Researcher: The starting design is an antibody Fv against a bacterial rhodanese-like domain protein, with each chain numbered sequentially.

Target: MKTIDLAALRAALASSGAAMLLEALPERYFREGHLPGAVHFPHDNVAARAAAVLPDRRARIVVYCASDTCKNSHQAAEELVRLGYEDVAVFVGGKKEWLAAGLPLETEVR

Starting design: VH: EVQLVQSGAEVKKPGESLKISCKGSGYTFTSYYIGWVRQMPGKGLEWMGDINLVLSRITYSEKFKVQVTISADKSISTAYLQWSSLKASDTAMYYCARGEEDFSPDYSLFFTYWGQGTLVTVSS VL: DIVMTQTPLSLSVTPGQPASISCRSSQSDPSIDLSGYLHWYLQKPGQSPQLLIYKASNRFSGVPDRFSGSGSGTDFTLKISRVEAEDVGVYYCSQDYGASITFGQGTKVEIK

Structure prediction before any mutation:
């Protein structure tokens, strides 16, 4: 599974063709706070949710969850690859690494 | 040893305000959640809401969000549950509990340590 | 809200015999697995609740090994291999997958 580090993620989010950023956690935790621009994308509904929110199989996709021990993001990313998505990466450090770097979260639902 | 000590029992009349407290000790208070759980006489447990003390974020149950206010004073390691106008139907035992996040394999919240409870009786 | 339904609501057990409590989610989607978000608590008579099992099958610190949790998807079970007098009380499952945390109705366990 392809991965992306924090520096590369921040650069990707700052660009004008930004990747689709997906949080693979339950709704409660997404509403509590998520990375800026993230879309709620639970790991156990990937096929149905991908059809609704990821129409382009060539889109650049980054998936994250809570931390480097959280498997939700890998599970979601593996299913996206199985479904034919071509450019999928995991931000392994997740919300924990983002917060440890002093970076802000959003609470707006998208 | 982790302890959550709640304020004492209250006997109130309908329409009165009330603020009950939950003081944490034996751990870093600001590194956890504090949840509030109601138990009406002879009934089960109902989650009312919680406060994430790391993020200073409050999540309410839809049932309770217009009825109570959850807050904390981090300087004295104390969480609060507050009513502006009590009803007879608020008669219940109220528990605070320390919430733990566990990130592996699934990000989840569960309540490891509980206060002794605060009995609130609201009668005319 | 996700409704958690416990069965039975009351259980009378001979000491030393096993007990089993079921907890089922109102969530009907077969692709959703609540096992990472399902917890069990015991409230002994006159006491506060205490955590027994977190994430379906993990015993909390100090919980005897006669308690075990199992299940996946939307159906979960708490088992007590040999019920002791200190095990009496009300058992609750709970979930934190949904937007709100919810508890089952409780299962009262008594010694007969």
């Amino acid at each position: 599974m392809k991965t992306i580090d924090l520096a590369a993620l921040r650069a990707a989010l700052a660009s004008s063709g930004a990747a689709m950023l997906l949080e693979a956690l339950p709704e409660r935790y997404f509403r509590e706070g998520h990375l800026p621009g993230a879309v709620h994308f639970p790991h156990d509904n990937v096929a149905a949710r991908a059809a609704a929110v990821l129409p382009d199989r060539r889109a650049r996709i980054v998936v994250y969850c809570a931390s480097d021990t959280c498997k939700n993001s890998h599970q979601a990313a593996e299913e996206l690859v199985r479904l034919g998505y071509e450019d999928v990466a995991v931000f392994v450090g997740g919300k924990k690494e983002w917060l440890a770097a002093g970076l802000p979260l959003e609470t707006e639902v998208r | 040893e982790v302890q959550l000590v709640q304020s004492g029992a209250e006997v109130k009349k309908p329409g009165e305000s009330l603020k009950i407290s939950c003081k944490g000790s034996g751990y870093t208070f600001t590194s956890y959640y504090i949840g509030w759980v109601r138990q009406m006489p002879g009934k089960g447990l109902e989650w009312m809401g919680d406060i994430n003390l790391v993020l200073s974020r409050i999540t309410y149950s839809e049932k309770f969000k217009v009825q109570v206010t959850i807050s904390a004073d981090k300087s004295i390691s104390t969480a609060y549950l507050q009513w502006s106008s009590l009803k007879a139907s608020d008669t219940a035992m109220y528990y605070c509990a320390r919430g733990e996040e566990d990130f592996s394999p699934d990000y989840s919240l569960f309540f490891t340590y509980w206060g002794q409870g605060t009995l609130v009786t609201v009668s005319s | 809200d996700i409704v958690m339904t416990q069965t039975p609501l009351s259980l009378s057990v001979t000491p030393g015999q096993p007990a089993s409590i079921s907890c089922r989610s109102s969530q009907s989607d077969p692709s959703i697995d609540l096992s990472g978000y399902l917890h069990w608590y015991l409230q002994k008579p006159g006491q506060s609740p205490q955590l027994l099992i977190y994430k379906a099958s993990n015993r909390f610190s100090g919980v005897p090994d006669r308690f075990s949790g199992s299940g996946s998807g939307t159906d979960f079970t708490l088992k007590i291999s040999r019920v002791e007098a200190e095990d009496v009380g009300v058992y609750y499952c709970s979930q934190d997958y949904g937007a709100s945390i919810t508890f089952g109705q409780g299962t009262k366990v008594e010694i007969k």

How does it sit?

Modeller: Heavy-chain CDR-H1 and CDR-H2 meet a target helix carrying Arg28, Tyr29 and Glu32, while CDR-H3 reaches Tyr29 and the target loop around Thr69. Light-chain loops cover target Pro26, Asp44 and Asn45. All structures and outcomes here are computed, not measured.

Researcher: Round one is heavy-chain F103Y, where phenylalanine rests against target Ala66 and Ser67. What happens?

Modeller: Predicted affinity is about the same. Tyrosine keeps both contacts, and its hydroxyl apparently adds little.

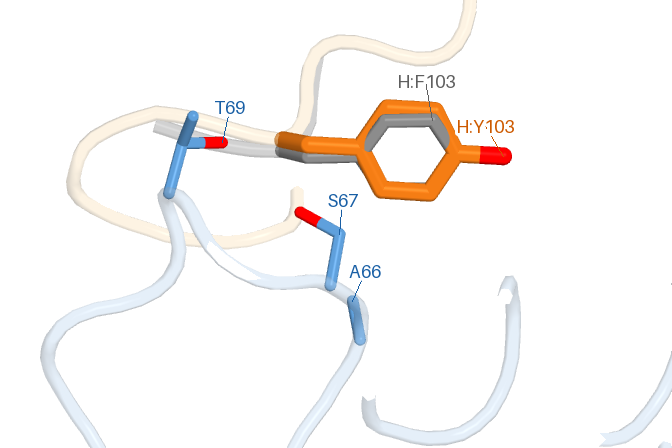
Heavy-chain F103Y, with the old side chain gray, the new one orange, and target Ala66, Ser67 and Thr69 blue. Here and below, any dashes link polar atoms that lie close in one sampled model; a bond that most other predictions lack is treated as absent in the text.

Researcher: And heavy-chain F103N, removing that same ring?

Modeller: It is predicted to be tolerated. Asparagine hydrogen-bonds to target Thr69, which may offset the lost packing.

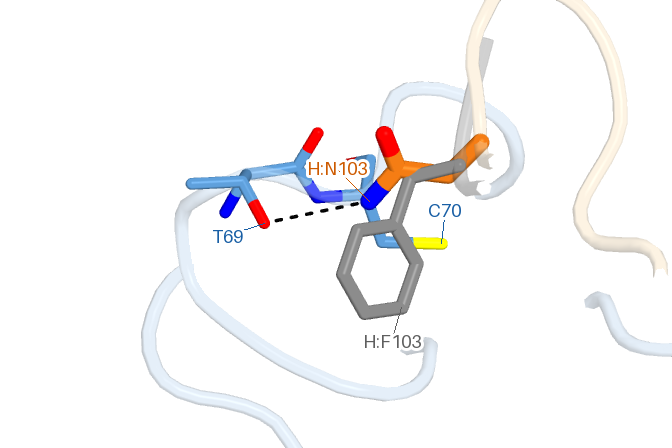
Heavy-chain F103N near target Thr69 and Cys70, with the old binder overlaid on the new pose.

Researcher: Light-chain Asp96, in CDR-L3, hydrogen-bonds to target Tyr29. What about D96V?

Modeller: Predicted binding hardly moves. Valine loses that bond and only grazes target Arg28, so the aspartate seems to offer little net benefit.

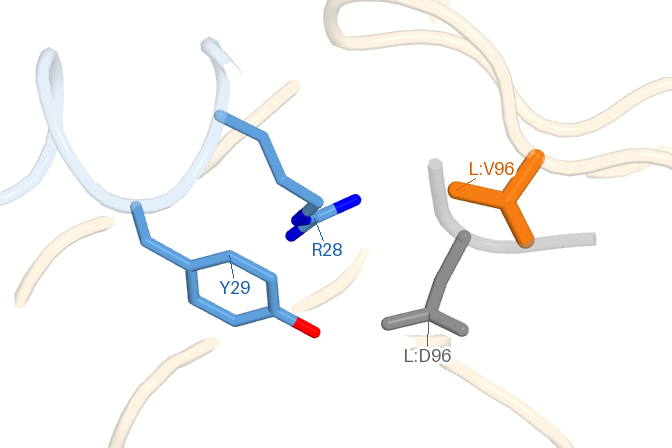
Light-chain D96V beside target Arg28 and Tyr29.

Researcher: Light-chain Tyr37, in CDR-L1, lies against target Pro26 and hydrogen-bonds to Asn72. How does Y37R fare?

Modeller: The substitution is predicted to be harmless. Arginine still touches Pro26, and the bond to Asn72 appears dispensable.

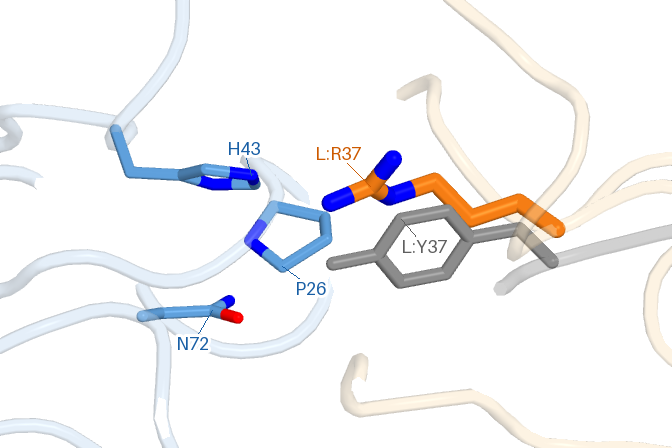
Light-chain Y37R with target Pro26, His43 and Asn72.

Researcher: Round five pairs light-chain Y37F, at that same site, with heavy-chain N52I, where asparagine touches and hydrogen-bonds to target Glu32. The result?

Modeller: Predicted affinity stays level. Phenylalanine meets Pro26 and isoleucine meets Glu32, both without hydrogen bonds, suggesting that packing can suffice here.

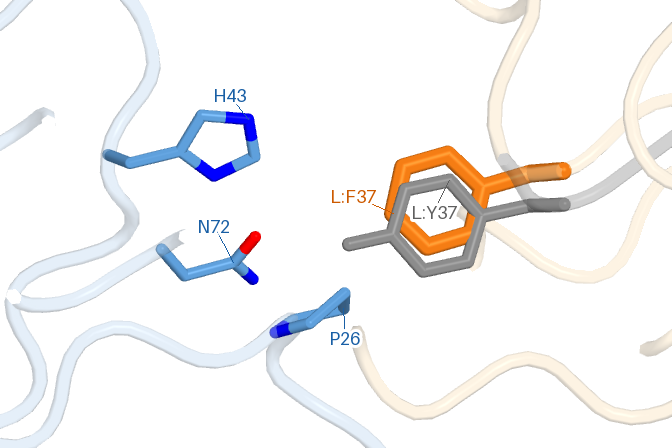
Light-chain Y37F with target Pro26, His43 and Asn72.

Researcher: What if heavy-chain N52R replaces that asparagine, alongside light-chain I101D, where isoleucine just brushes target Arg28?

Modeller: Together they are predicted to be tolerated, without gain. Arginine packs against target Tyr29 and forms a salt bridge with Glu32, while aspartate forms one with Arg28. Heavy-chain Tyr33 loses its hold on Glu32, however, which may cancel any benefit.

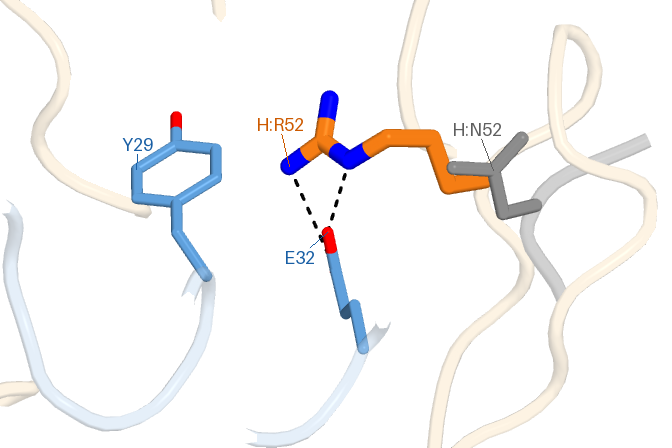
Heavy-chain N52R beside target Tyr29 and Glu32.

Researcher: Heavy-chain Asp50, in CDR-H2, makes a salt bridge with target Arg28. What does D50K do?

Modeller: It is predicted to be severely damaging. No reliable pose emerges, so the new contacts are unknown. Lysine probably turns attraction to Arg28 into repulsion.

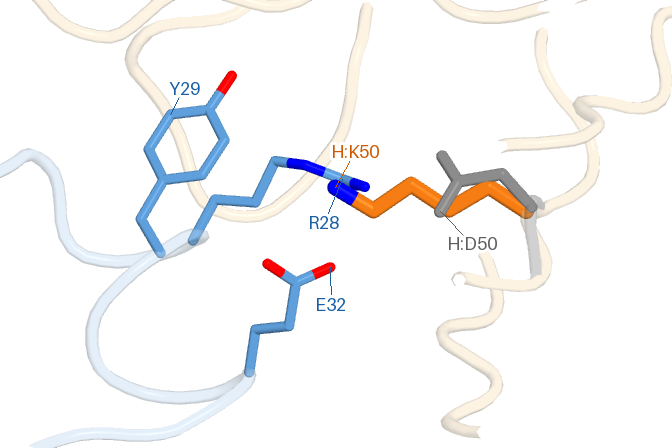
Heavy-chain D50K overlaid on the earlier design's pose, with target Arg28, Tyr29 and Glu32.

Researcher: And heavy-chain S104Y, where serine touches target Thr69?

Modeller: Predicted affinity is essentially unchanged. Tyrosine touches the same residue, so its ring seems to fit without finding another partner.

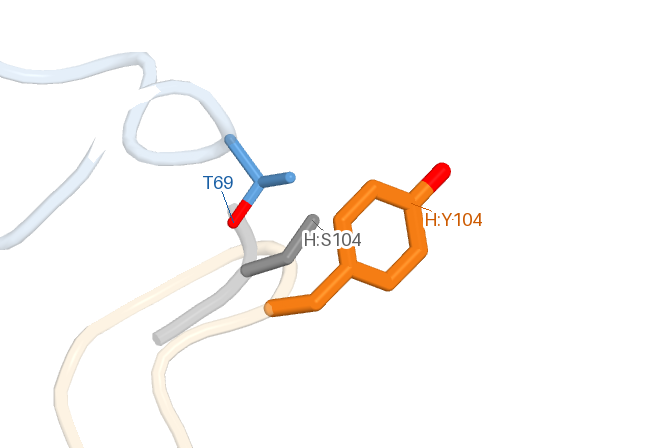
Heavy-chain S104Y beside target Thr69.

Researcher: Heavy-chain Leu55 nestles against target Glu32, Leu99 and Leu105. How about L55Y?

Modeller: That is predicted to be harmless. Tyrosine retains only Leu99, suggesting the exact fit matters little. The starting design remains the best design so far.

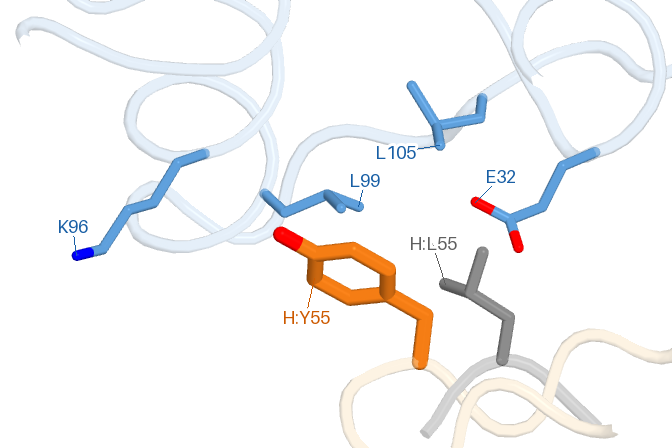
Heavy-chain L55Y among target Glu32, Lys96, Leu99 and Leu105.

Researcher: Round ten, light-chain D96S, returns to the aspartate bonded to target Tyr29. What follows?

Modeller: Predicted affinity is higher, making this the best design so far. Serine hydrogen-bonds to Tyr29 through both side chain and backbone. A small, neutral, polar residue may suit this spot: valine also removed the charge, but gave up the bonding.

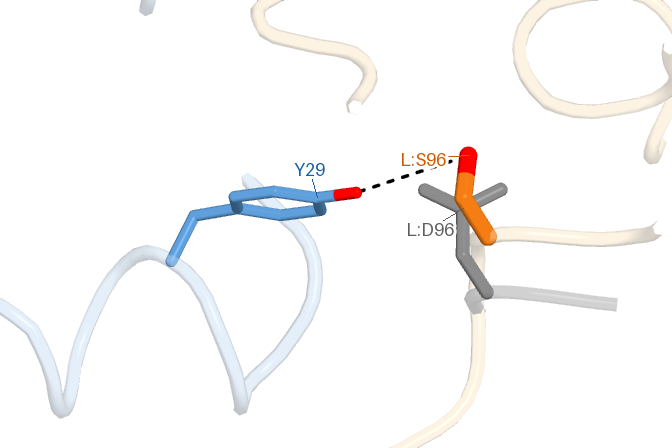
Light-chain D96S beside target Tyr29.

Researcher: With that carried forward, heavy-chain Pro105 leans on target Thr69. What does P105S change?

Modeller: Very little in predicted binding, so proline stays. Serine makes a backbone-to-backbone hydrogen bond with target Lys71, as proline did in the starting design, so its side chain probably contributes little.

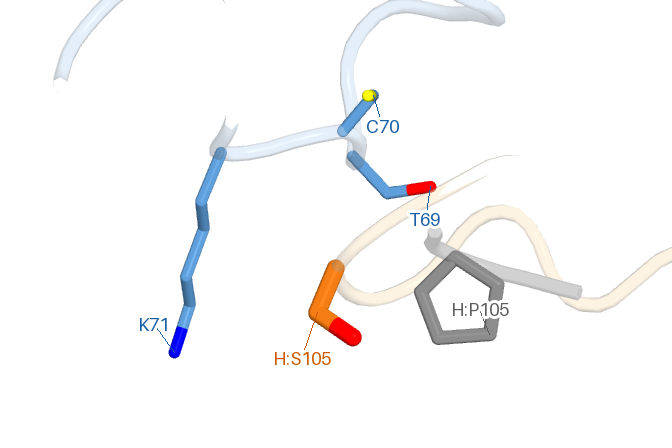
Heavy-chain P105S near target Thr69, Cys70 and Lys71, with the old binder overlaid on the new pose.

Researcher: Heavy-chain Tyr107, in CDR-H3, contacts target Leu25, Tyr29, Ala66 and Lys95. What about Y107E?

Modeller: It is predicted to improve binding, and joins light-chain D96S in the best design so far. Glutamate keeps all those contacts except Ala66 and adds a salt bridge with Lys95. That attraction plausibly outweighs having target Glu32, a like charge, nearby.

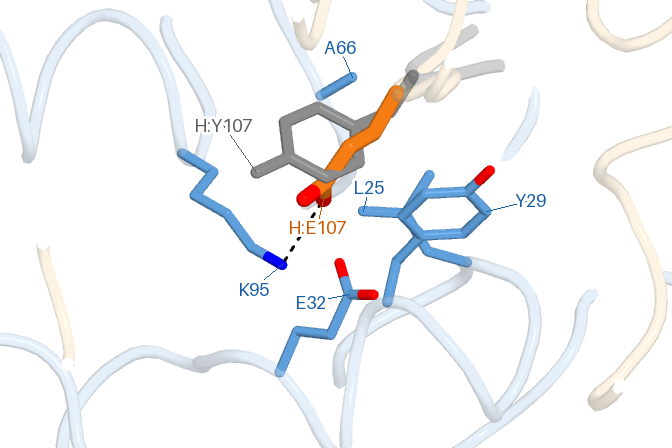
Heavy-chain Y107E among target Leu25, Tyr29, Glu32, Ala66 and Lys95.

Researcher: Heavy-chain S104G/E107F replaces that glutamate and a serine now hydrogen-bonded to target Lys96. How does it compare?

Modeller: Predicted affinity is far lower, so neither is kept. Glycine only skims target Thr69 and Cys70, while phenylalanine sits against Leu25, Tyr29 and Ala66. Losing the polar links to both target lysines may be responsible, and glycine may loosen the loop, but the two substitutions cannot be separated.

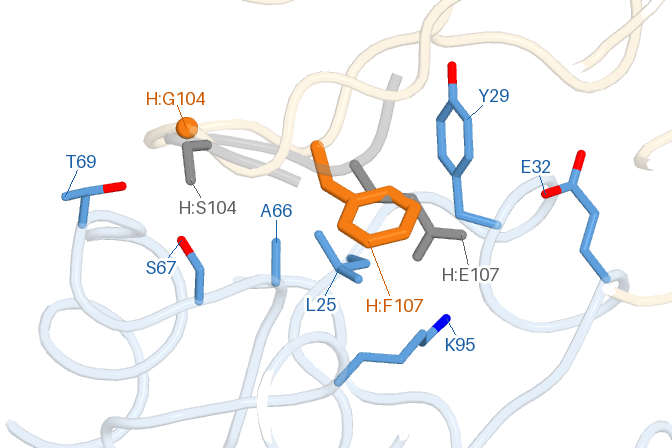
Heavy-chain S104G/E107F with target Leu25, Tyr29, Ala66, Thr69 and Lys95.

Researcher: Heavy-chain Asp50 still pairs with target Arg28, and lies close to Glu32. What happens with D50W?

Modeller: It is predicted to impair binding greatly, and aspartate stays. The variant cannot be placed with confidence. Since neutral tryptophan and positive lysine both fare badly, the lost salt bridge or added bulk may matter more than charge reversal alone.

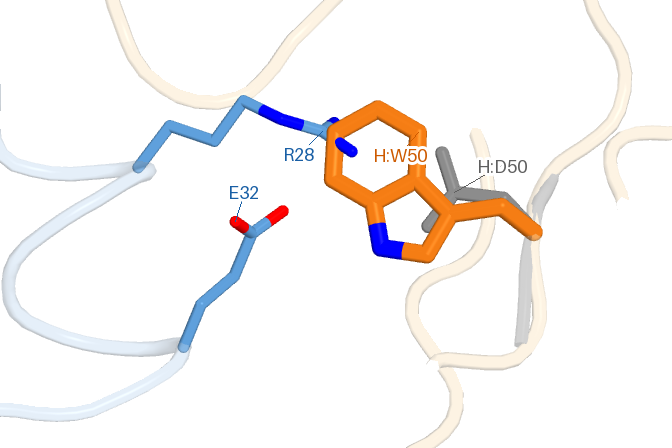
Heavy-chain D50W overlaid on the earlier design's pose, with target Arg28 and Glu32.

Researcher: Round fifteen combines heavy-chain D102I with light-chain A99V. The aspartate has no stable target contact, and the alanine's backbone hydrogen-bonds to target Arg28. The result?

Modeller: The pair is predicted to be advantageous and is carried forward. Valine keeps the backbone bond and packs against target Glu27, Arg28 and Arg31, while isoleucine finds no lasting partner. Fuller coverage of the helix could explain the gain, though neither substitution is tested alone. Heavy-chain Glu107 loses its salt bridge with target Lys95, so that link appears unnecessary here.

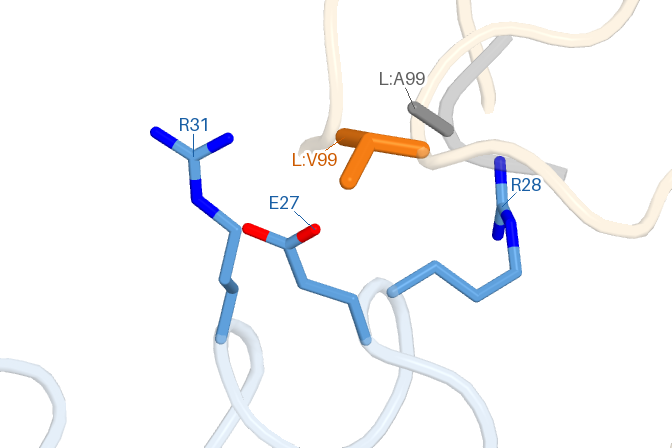
Light-chain A99V against target Glu27, Arg28 and Arg31.

Researcher: Which design ranks highest overall?

Modeller: The one combining heavy-chain D102I/Y107E with light-chain D96S/A99V. Its predicted affinity is far higher than the starting design's, and its interface is modelled with confidence.

Its sequence: VH: EVQLVQSGAEVKKPGESLKISCKGSGYTFTSYYIGWVRQMPGKGLEWMGDINLVLSRITYSEKFKVQVTISADKSISTAYLQWSSLKASDTAMYYCARGEEIFSPDESLFFTYWGQGTLVTVSS VL: DIVMTQTPLSLSVTPGQPASISCRSSQSDPSIDLSGYLHWYLQKPGQSPQLLIYKASNRFSGVPDRFSGSGSGTDFTLKISRVEAEDVGVYYCSQSYGVSITFGQGTKVEIK

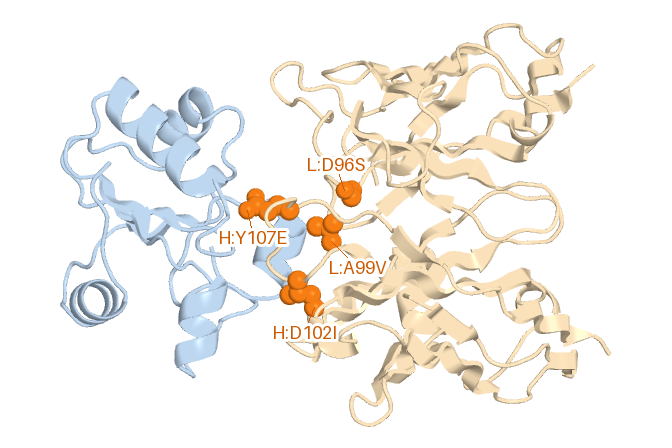
The whole final complex, with the target pale blue, the binder pale orange, and side chains that differ from the start as orange spheres.

Researcher: What does this target want from a binder?

Modeller: The predictions favor a close grip on the target helix bearing Arg28, Tyr29 and Glu32. The clearest preference is a short acid at heavy-chain 50, facing Arg28, with heavy-chain Tyr33 and Asn52 meeting Glu32 nearby. They also favor a small, neutral hydrogen-bonder at light-chain 96 and glutamate at heavy-chain 107, near target Leu25, although the polar contacts these first make do not persist in the final design. Compact, hydrophobic valine at light-chain 99 is favored in company with isoleucine at heavy-chain 102.

Heavy-chain 52, 55, 103 and 105 and light-chain 37 are predicted to tolerate the alternatives tried, and extra salt bridges do not automatically help. The changes to avoid are a bulky or positive residue at heavy-chain 50, and glycine at heavy-chain 104 combined with phenylalanine at 107.